The nanobody covered a mostly helical surface of an AlpA family phage regulatory protein from Luteimonas, where tryptophans, aliphatic side chains and a proline lay beside short loops. All structures and binding outcomes here were computed, not measured.

Target sequence: MFHRDLPIEGKIRFQTIKRVTGTESRSTIWRWEQAGKFPKSTRITPRMTVWDAAEVREWLADPVGWAKNGASTEVL

Starting nanobody: DVQLVESGGGLVHPGGSLRLSCAASGRTDSIFAMGWFRQAPGKDREFVAAIILLSDKTYYADSVQGRFTISRDNDKNSVYLQMNSLKPEDTAVYYCAAVRSAAFGLRPEDYDYWGRGTQVTVSS

The two are predicted to dock like this:
Amino acid sequence: MFHRDLPIEGKIRFQTIKRVTGTESRSTIWRWEQAGKFPKSTRITPRMTVWDAAEVREWLADPVGWAKNGASTEVL
Amino acid sequence: DVQLVESGGGLVHPGGSLRLSCAASGRTDSIFAMGWFRQAPGKDREFVAAIILLSDKTYYADSVQGRFTISRDNDKNSVYLQMNSLKPEDTAVYYCAAVRSAAFGLRPEDYDYWGRGTQVTVSS
């Protein structure tokens, strides 16, 4: 088994996302983002997309429980 | 391209303990998560436990929470299931499973690779 560290803070690019998620496909990551199953990326330029390293680490801490849409639920 | 081999099954009295091992070989650097499932005669394969290899986050079925512990050994490409306080209803074939993609879940169809299984029997 392998273990890879992520930066504590800052922005990471798709190459790192591939290592973390085990997927080769940007379209797969995009679909997870749209479904709320993975942290949303930010497009810095038309050709550069990044993810926040801290947010990806939070997702890794509980991928099953990841839910960015929980705030839209009216029950507290 | 990923092979999984379980070991450690056997016959044990109720209240006893067993430790299952799963050795992974092949392209293990691409594995996102590993887990244990079990199948009793006449039943569907059910989730037991899983671990996310990068974060060590663990998940357990309610029926085993507090009795079973999943862990891993980084150097040996292995995952373990420590099963304590075993009950007759824990009797099943236990399967190791692995998934390469973070489309990870807790259902059997969410896993790409499977071992052959190891029998655990809890009986007086």

Numbering runs sequentially along each chain, without an antibody scheme. At the start, F32 in CDR1 rested on the target's W59 and L60, while CDR2 ran along target residues L60 to V64. CDR3 reached the target's T21, W32, W59 and V64. Every edit was to the binder, and each variant was compared with its parent, the best design up to then.

There was reason to expect that Y59L, in CDR2, would weaken binding. The tyrosine had hydrogen-bonded to the target's D62 and V64 backbone while lying against both residues. Leucine can form neither bond, which may explain why the variant could not be placed reliably. The starting design remained the parent.

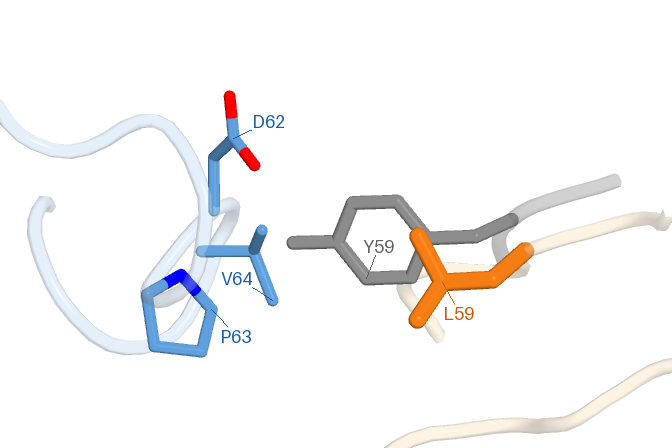
Y59L near target residues D62, P63 and V64, with the old side chain gray, the new one orange and the target's residues blue. These views use one predicted model apiece and draw its polar contacts as dashes; the text follows the consensus of the predictions, so the two can differ.

With T28E in CDR1 and S55M in CDR2 installed, the nanobody was predicted to be an inferior binder. T28 had no lasting contact, but S55 hydrogen-bonded to the backbone of target L60. Losing that hydroxyl was the likelier cost, though the pose was uncertain and the edits were not separated. Both were dropped.

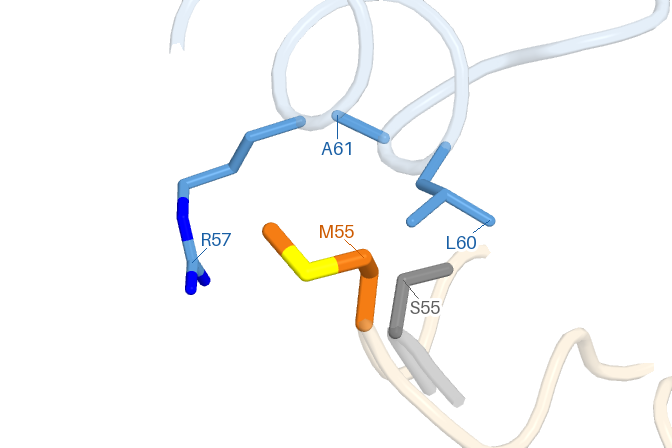
S55M beside target residues R57, L60 and A61.

Per the model, I31L in CDR1 with S101D in CDR3 probably impaired recognition. I31 made no regular contact, and S101 only grazed the target's T21, G22 and W32. A carboxylate might have been hard to solvate there, but no dependable pose emerged to show it. The parent stayed.

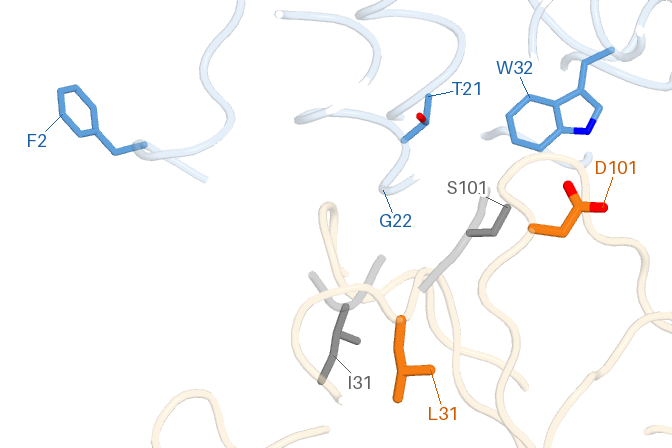
S101D and I31L with target residues F2, T21, G22 and W32.

The variant carrying D29S and S101A was computed to be about level with the parent. CDR1 gave up a faint contact with target F2, while the new CDR3 alanine settled against target W32. Neither original side chain seemed essential, and the edits were not kept.

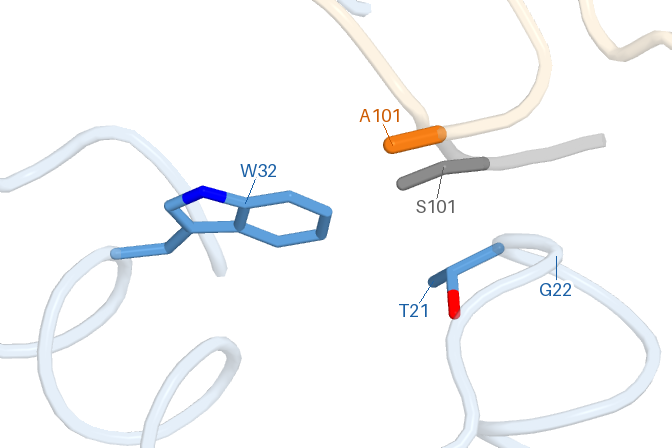
S101A near target residues T21, G22 and W32.

A103S, in CDR3, was expected to strengthen binding. The alanine had leaned on target W32, yet the serine had no steady partner, so its own contacts did not explain the gain. This variant became the parent. In its model, the binder's F104 lay against target W32, K37 and W59 instead of V64, hinting that the loop had resettled.

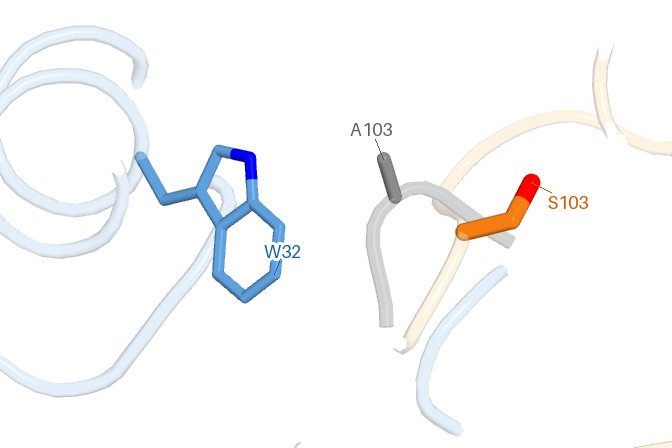
A103S beside target W32.

With T28K and A102N installed, the predicted binding was far poorer, and the pose was unresolved. In this parent, T28 touched target F2. A102 nestled against the target's T21, W32 and W59, its backbone hydrogen-bonded to that of T21. A larger, polar asparagine plausibly disturbed this close approach, although the lysine may have contributed. The pair was discarded.

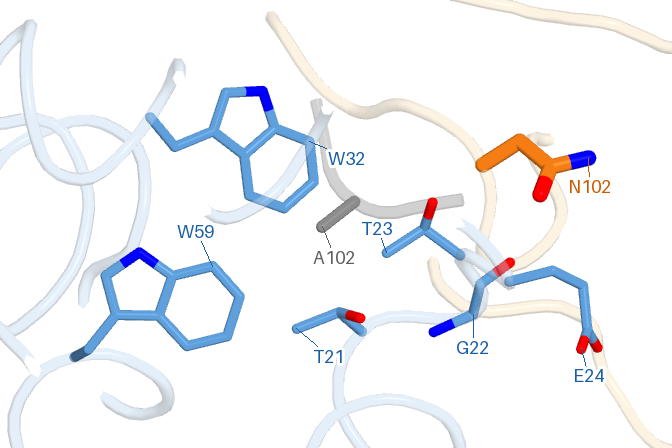
A102N laid onto the parent's pose, among target residues T21, G22, T23, W32 and W59.

In the model, Y59W with F104V probably impaired recognition severely. Tryptophan lacked the hydroxyl with which the binder's Y59 could engage target D62, and valine was likely too short to span the target's W32, K37 and W59. With no trustworthy pose, either edit could have been responsible, and neither went forward.

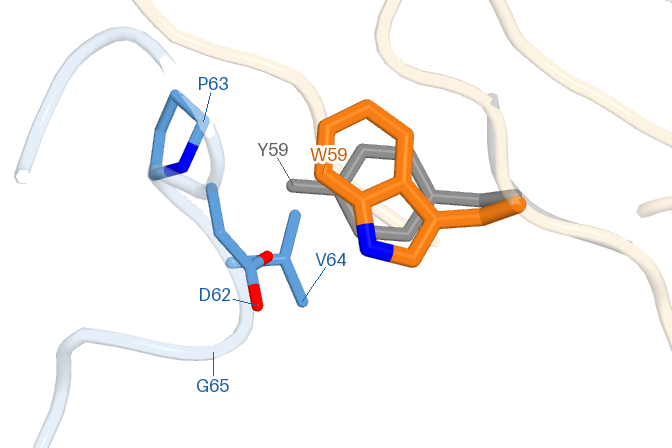
Y59W laid onto the parent's pose, near target residues D62, P63, V64 and G65.

The CDR3 variant F104G with L106E was predicted to bind much more loosely than the parent. Glycine removed the ring from the patch around target W32, and glutamate put a charge where leucine had covered target V64. Both plausibly cost nonpolar burial, though the complex was too uncertain to apportion the loss. The parent was retained.

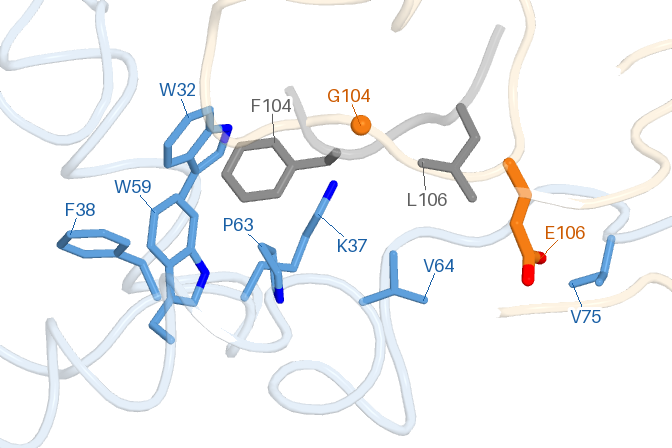
F104G and L106E with target residues W32, K37, W59, P63 and V64.

There was reason to expect that R100H with L106F, both in CDR3, would leave binding about unchanged. Histidine brushed the target's T21 and G22 as arginine had, phenylalanine still covered target V64, and the binder's F104 picked up target P63. Position 106 apparently accepted another large hydrophobe, but the edits were not adopted.

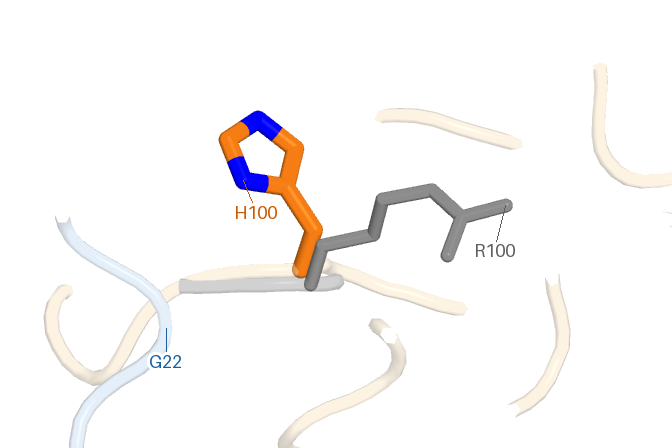
R100H near target G22.

With S30T and A102L installed, the design was modelled as an inferior binder and had no settled pose. S30, in CDR1, had only skimmed target F2. Leucine at 102 was nonpolar, unlike the earlier asparagine, so bulk beside the backbone bond to target T21 was a plausible shared problem. Neither replacement was tested alone, and this pair too was dropped.

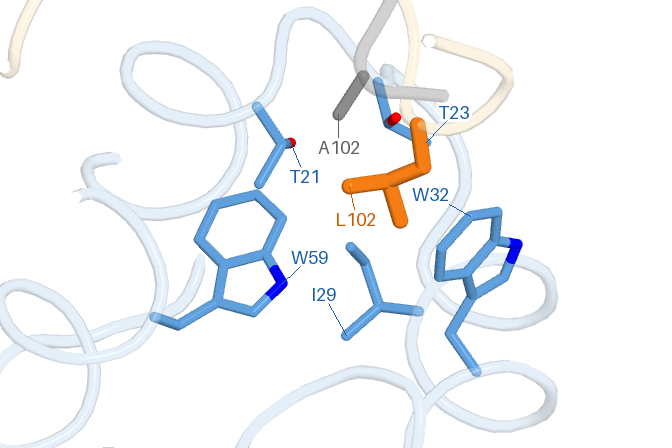
A102L among target residues T21, T23, I29, W32 and W59.

Per the model, S55I probably damaged recognition badly. Isoleucine removed the hydroxyl that bonded to the target's L60 backbone and added a branched group in its place, leaving the pose undetermined. Together with the earlier methionine, this suggested a need for a small polar residue. Serine stayed.

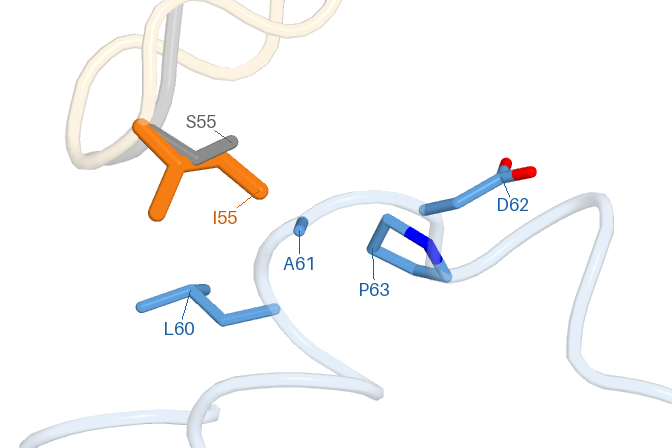
S55I laid onto the parent's pose, beside target residues L60, A61, D62 and P63.

F104W came out as a likely looser binder than the parent in the prediction. Phenylalanine had contacted the target's W32, K37 and W59, whereas tryptophan lay only against target V64. The fused ring system seemed not to fit the same site, and it was not kept.

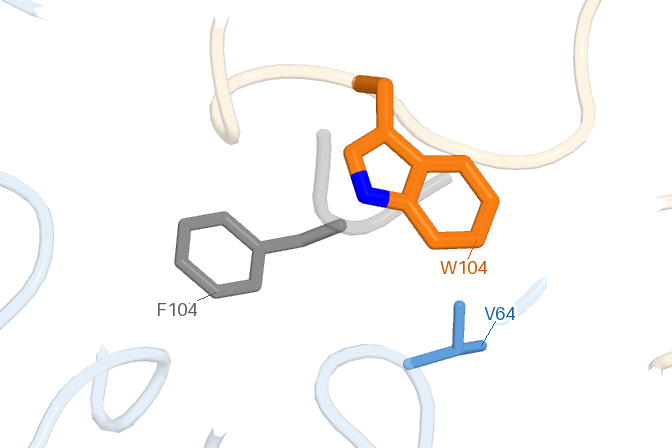
F104W near target V64, with the parent laid onto the new pose.

L54S combined with F104W was expected to make binding weaker. L54, in CDR2, had rested on the target's H3, V20 and L60, a reach that serine would lack. No clear pose was found, but tryptophan was already unfavorable alone, so the serine's share was unknown. The parent stood.

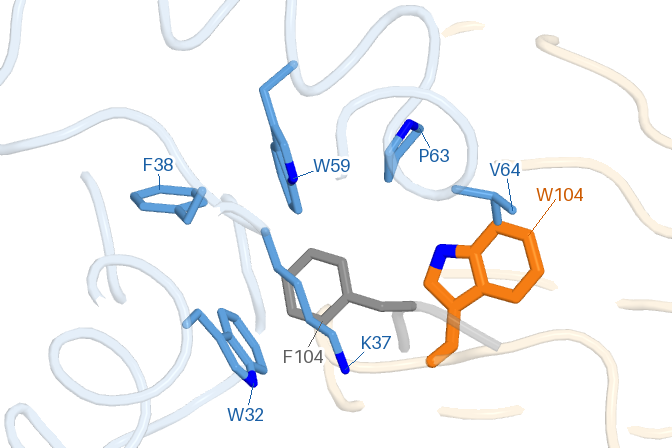
F104W laid onto the parent's pose, among target residues W32, K37, W59, P63 and V64.

With F32E installed, the nanobody was predicted to be a far inferior binder. The CDR1 ring had lain across the target's W59, L60 and P63. Glutamate would bring a charge to this greasy surface while covering less of it, which probably explains why no convincing complex formed. The edit was discarded.

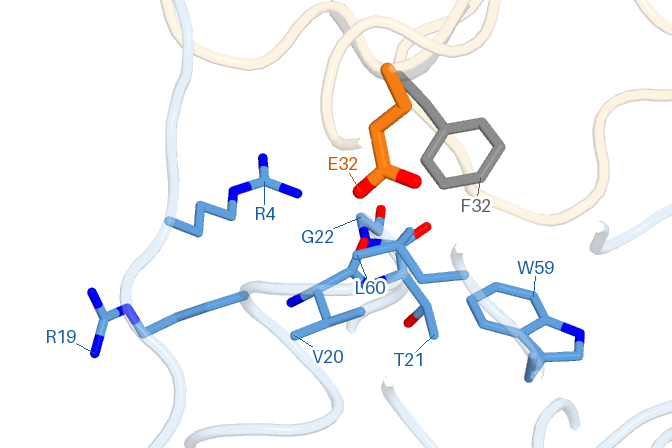
F32E laid onto the parent's pose, near target residues V20, T21, W59 and L60.

According to the model, I31L with F32M probably impaired recognition greatly, again with an uncertain pose. In this parent, I31 contacted target F2. Methionine kept position 32 nonpolar but lacked a flat ring to lay on target L60 and P63. That suggested shape mattered, although I31L could have shared the cost. Neither was retained.

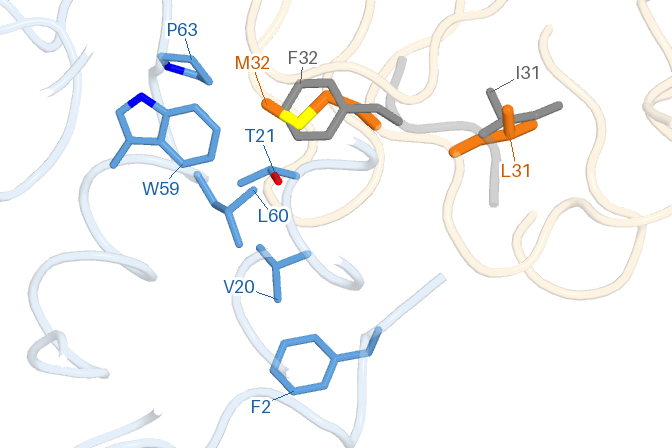
F32M and I31L with target residues F2, W59, L60 and P63.

The CDR3 variant S101R with F104Y was computed to be likely tighter than the parent. Arginine lay against target G22, which serine had only brushed. Tyrosine kept the target's W32 and K37 and exchanged W59 for P63 and A67, perhaps because its single ring still fitted while reaching farther.

The pose also shifted. The binder's S55 moved its hydrogen bond from the backbone of target L60 to that of A61, binder F32 left target W59, and binder L54 left target V20. Neither edit could be credited alone, and both entered the new parent.

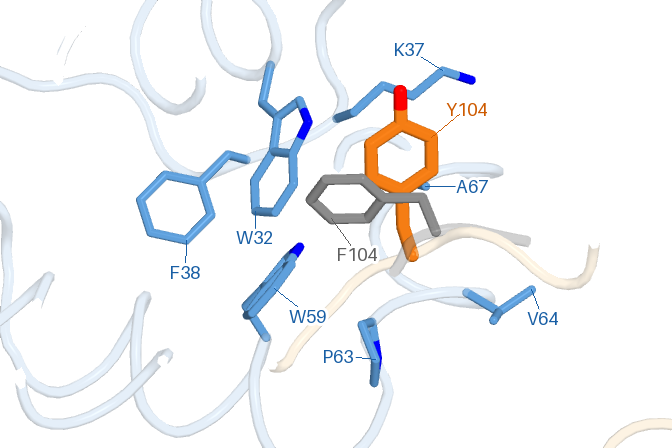
F104Y among target residues W32, K37, W59, P63 and A67.

There was reason to expect that F32V would make binding much weaker. Even after the shift, the phenylalanine covered target L60 and P63. Valine was presumably too short to do so, and the variant could not be positioned with confidence. Hydrophobicity alone again seemed insufficient, and the ring stayed.

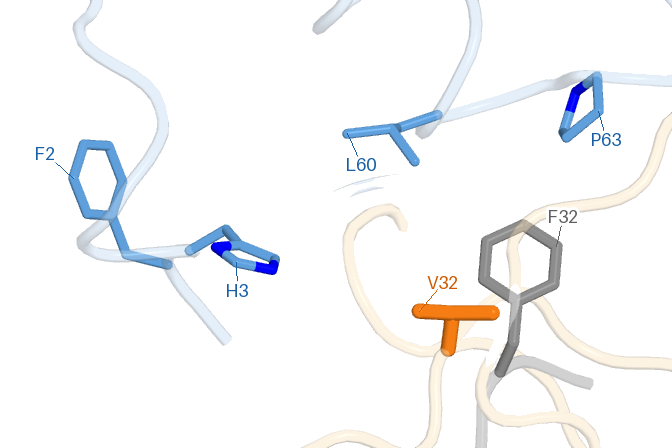
F32V near target residues F2, H3, L60 and P63.

With S30Y and Y59H installed, the prediction was for an inferior binder. Position 30 still just skimmed target F2. Histidine kept a hydrogen bond to target D62 and the contact with V64, but no longer packed against D62, while the binder's I52 slid from target P63 to D62. Tyrosine's size may therefore have mattered along with its hydroxyl, though S30Y could not be excluded. Both were dropped.

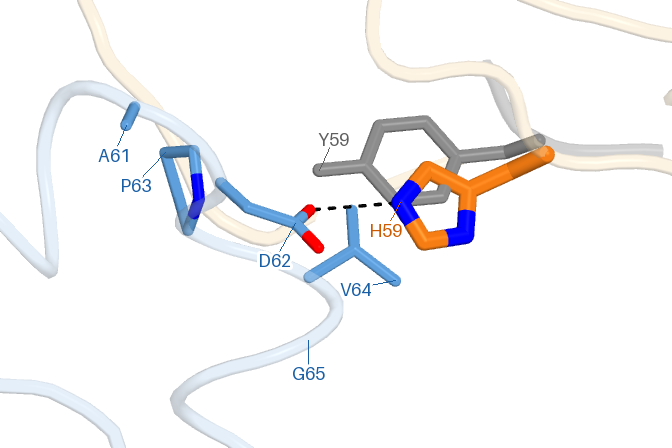
Y59H beside target residues D62, P63 and V64.

Per the model, V99Q with S103H, both in CDR3, probably enhanced recognition. Position 99 had no persistent contact before or after. Serine 103 had only grazed the target's W32, W59 and P63, whereas histidine sat against W32. Ring-to-ring contact was a reasonable explanation, although glutamine might have helped by shaping the loop. Both edits were kept.

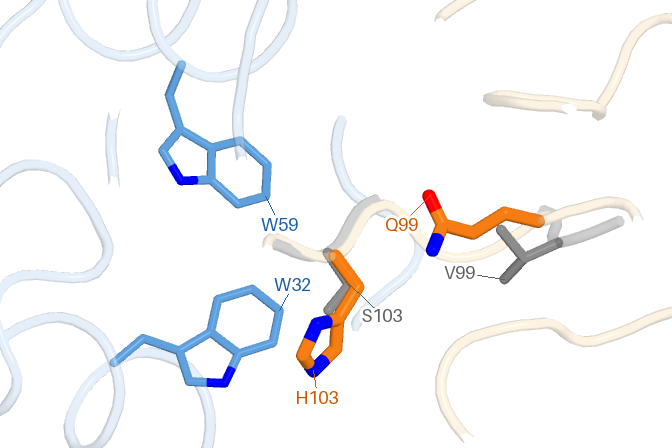
S103H and V99Q with target residues W32 and W59.

That variant was the best overall, with a confidently modelled interface and predicted binding far better than the starting design's. Its net edits were V99Q, S101R, A103H and F104Y, all in CDR3.

Final nanobody: DVQLVESGGGLVHPGGSLRLSCAASGRTDSIFAMGWFRQAPGKDREFVAAIILLSDKTYYADSVQGRFTISRDNDKNSVYLQMNSLKPEDTAVYYCAAQRRAHYGLRPEDYDYWGRGTQVTVSS

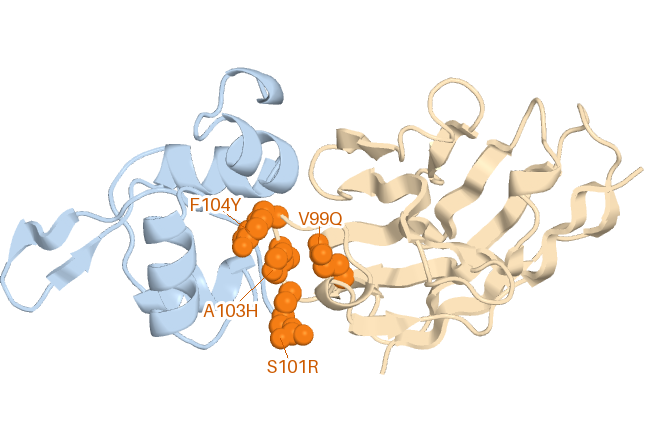
The whole final complex, with the target pale blue, the binder pale orange and the side chains that differ from the start as orange spheres.

For this target, the predictions favored preserving the CDR1 and CDR2 anchors. These were phenylalanine at binder position 32 over target L60 and P63, serine at 55 bonded to the target backbone, and tyrosine at 59 against target D62 and V64. The binder's I52 and L54 added nonpolar cover on target P63 and L60.

In CDR3, they favored a small alanine at 102 against target T21, a six-membered aromatic ring at 104 on target W32 and K37, and a large hydrophobe at 106 over target V64. Binder positions 101 and 103 were more adaptable, with arginine beside target G22 and histidine on target W32 each favored as part of a pair.

The clearest things to avoid were charged or short side chains at binder position 32, branched aliphatic ones at 55 and 59, and tryptophan at 104. On evidence from paired edits only, the predictions also disfavored bulk at 102, small residues at 104 and acids at 101 or 106.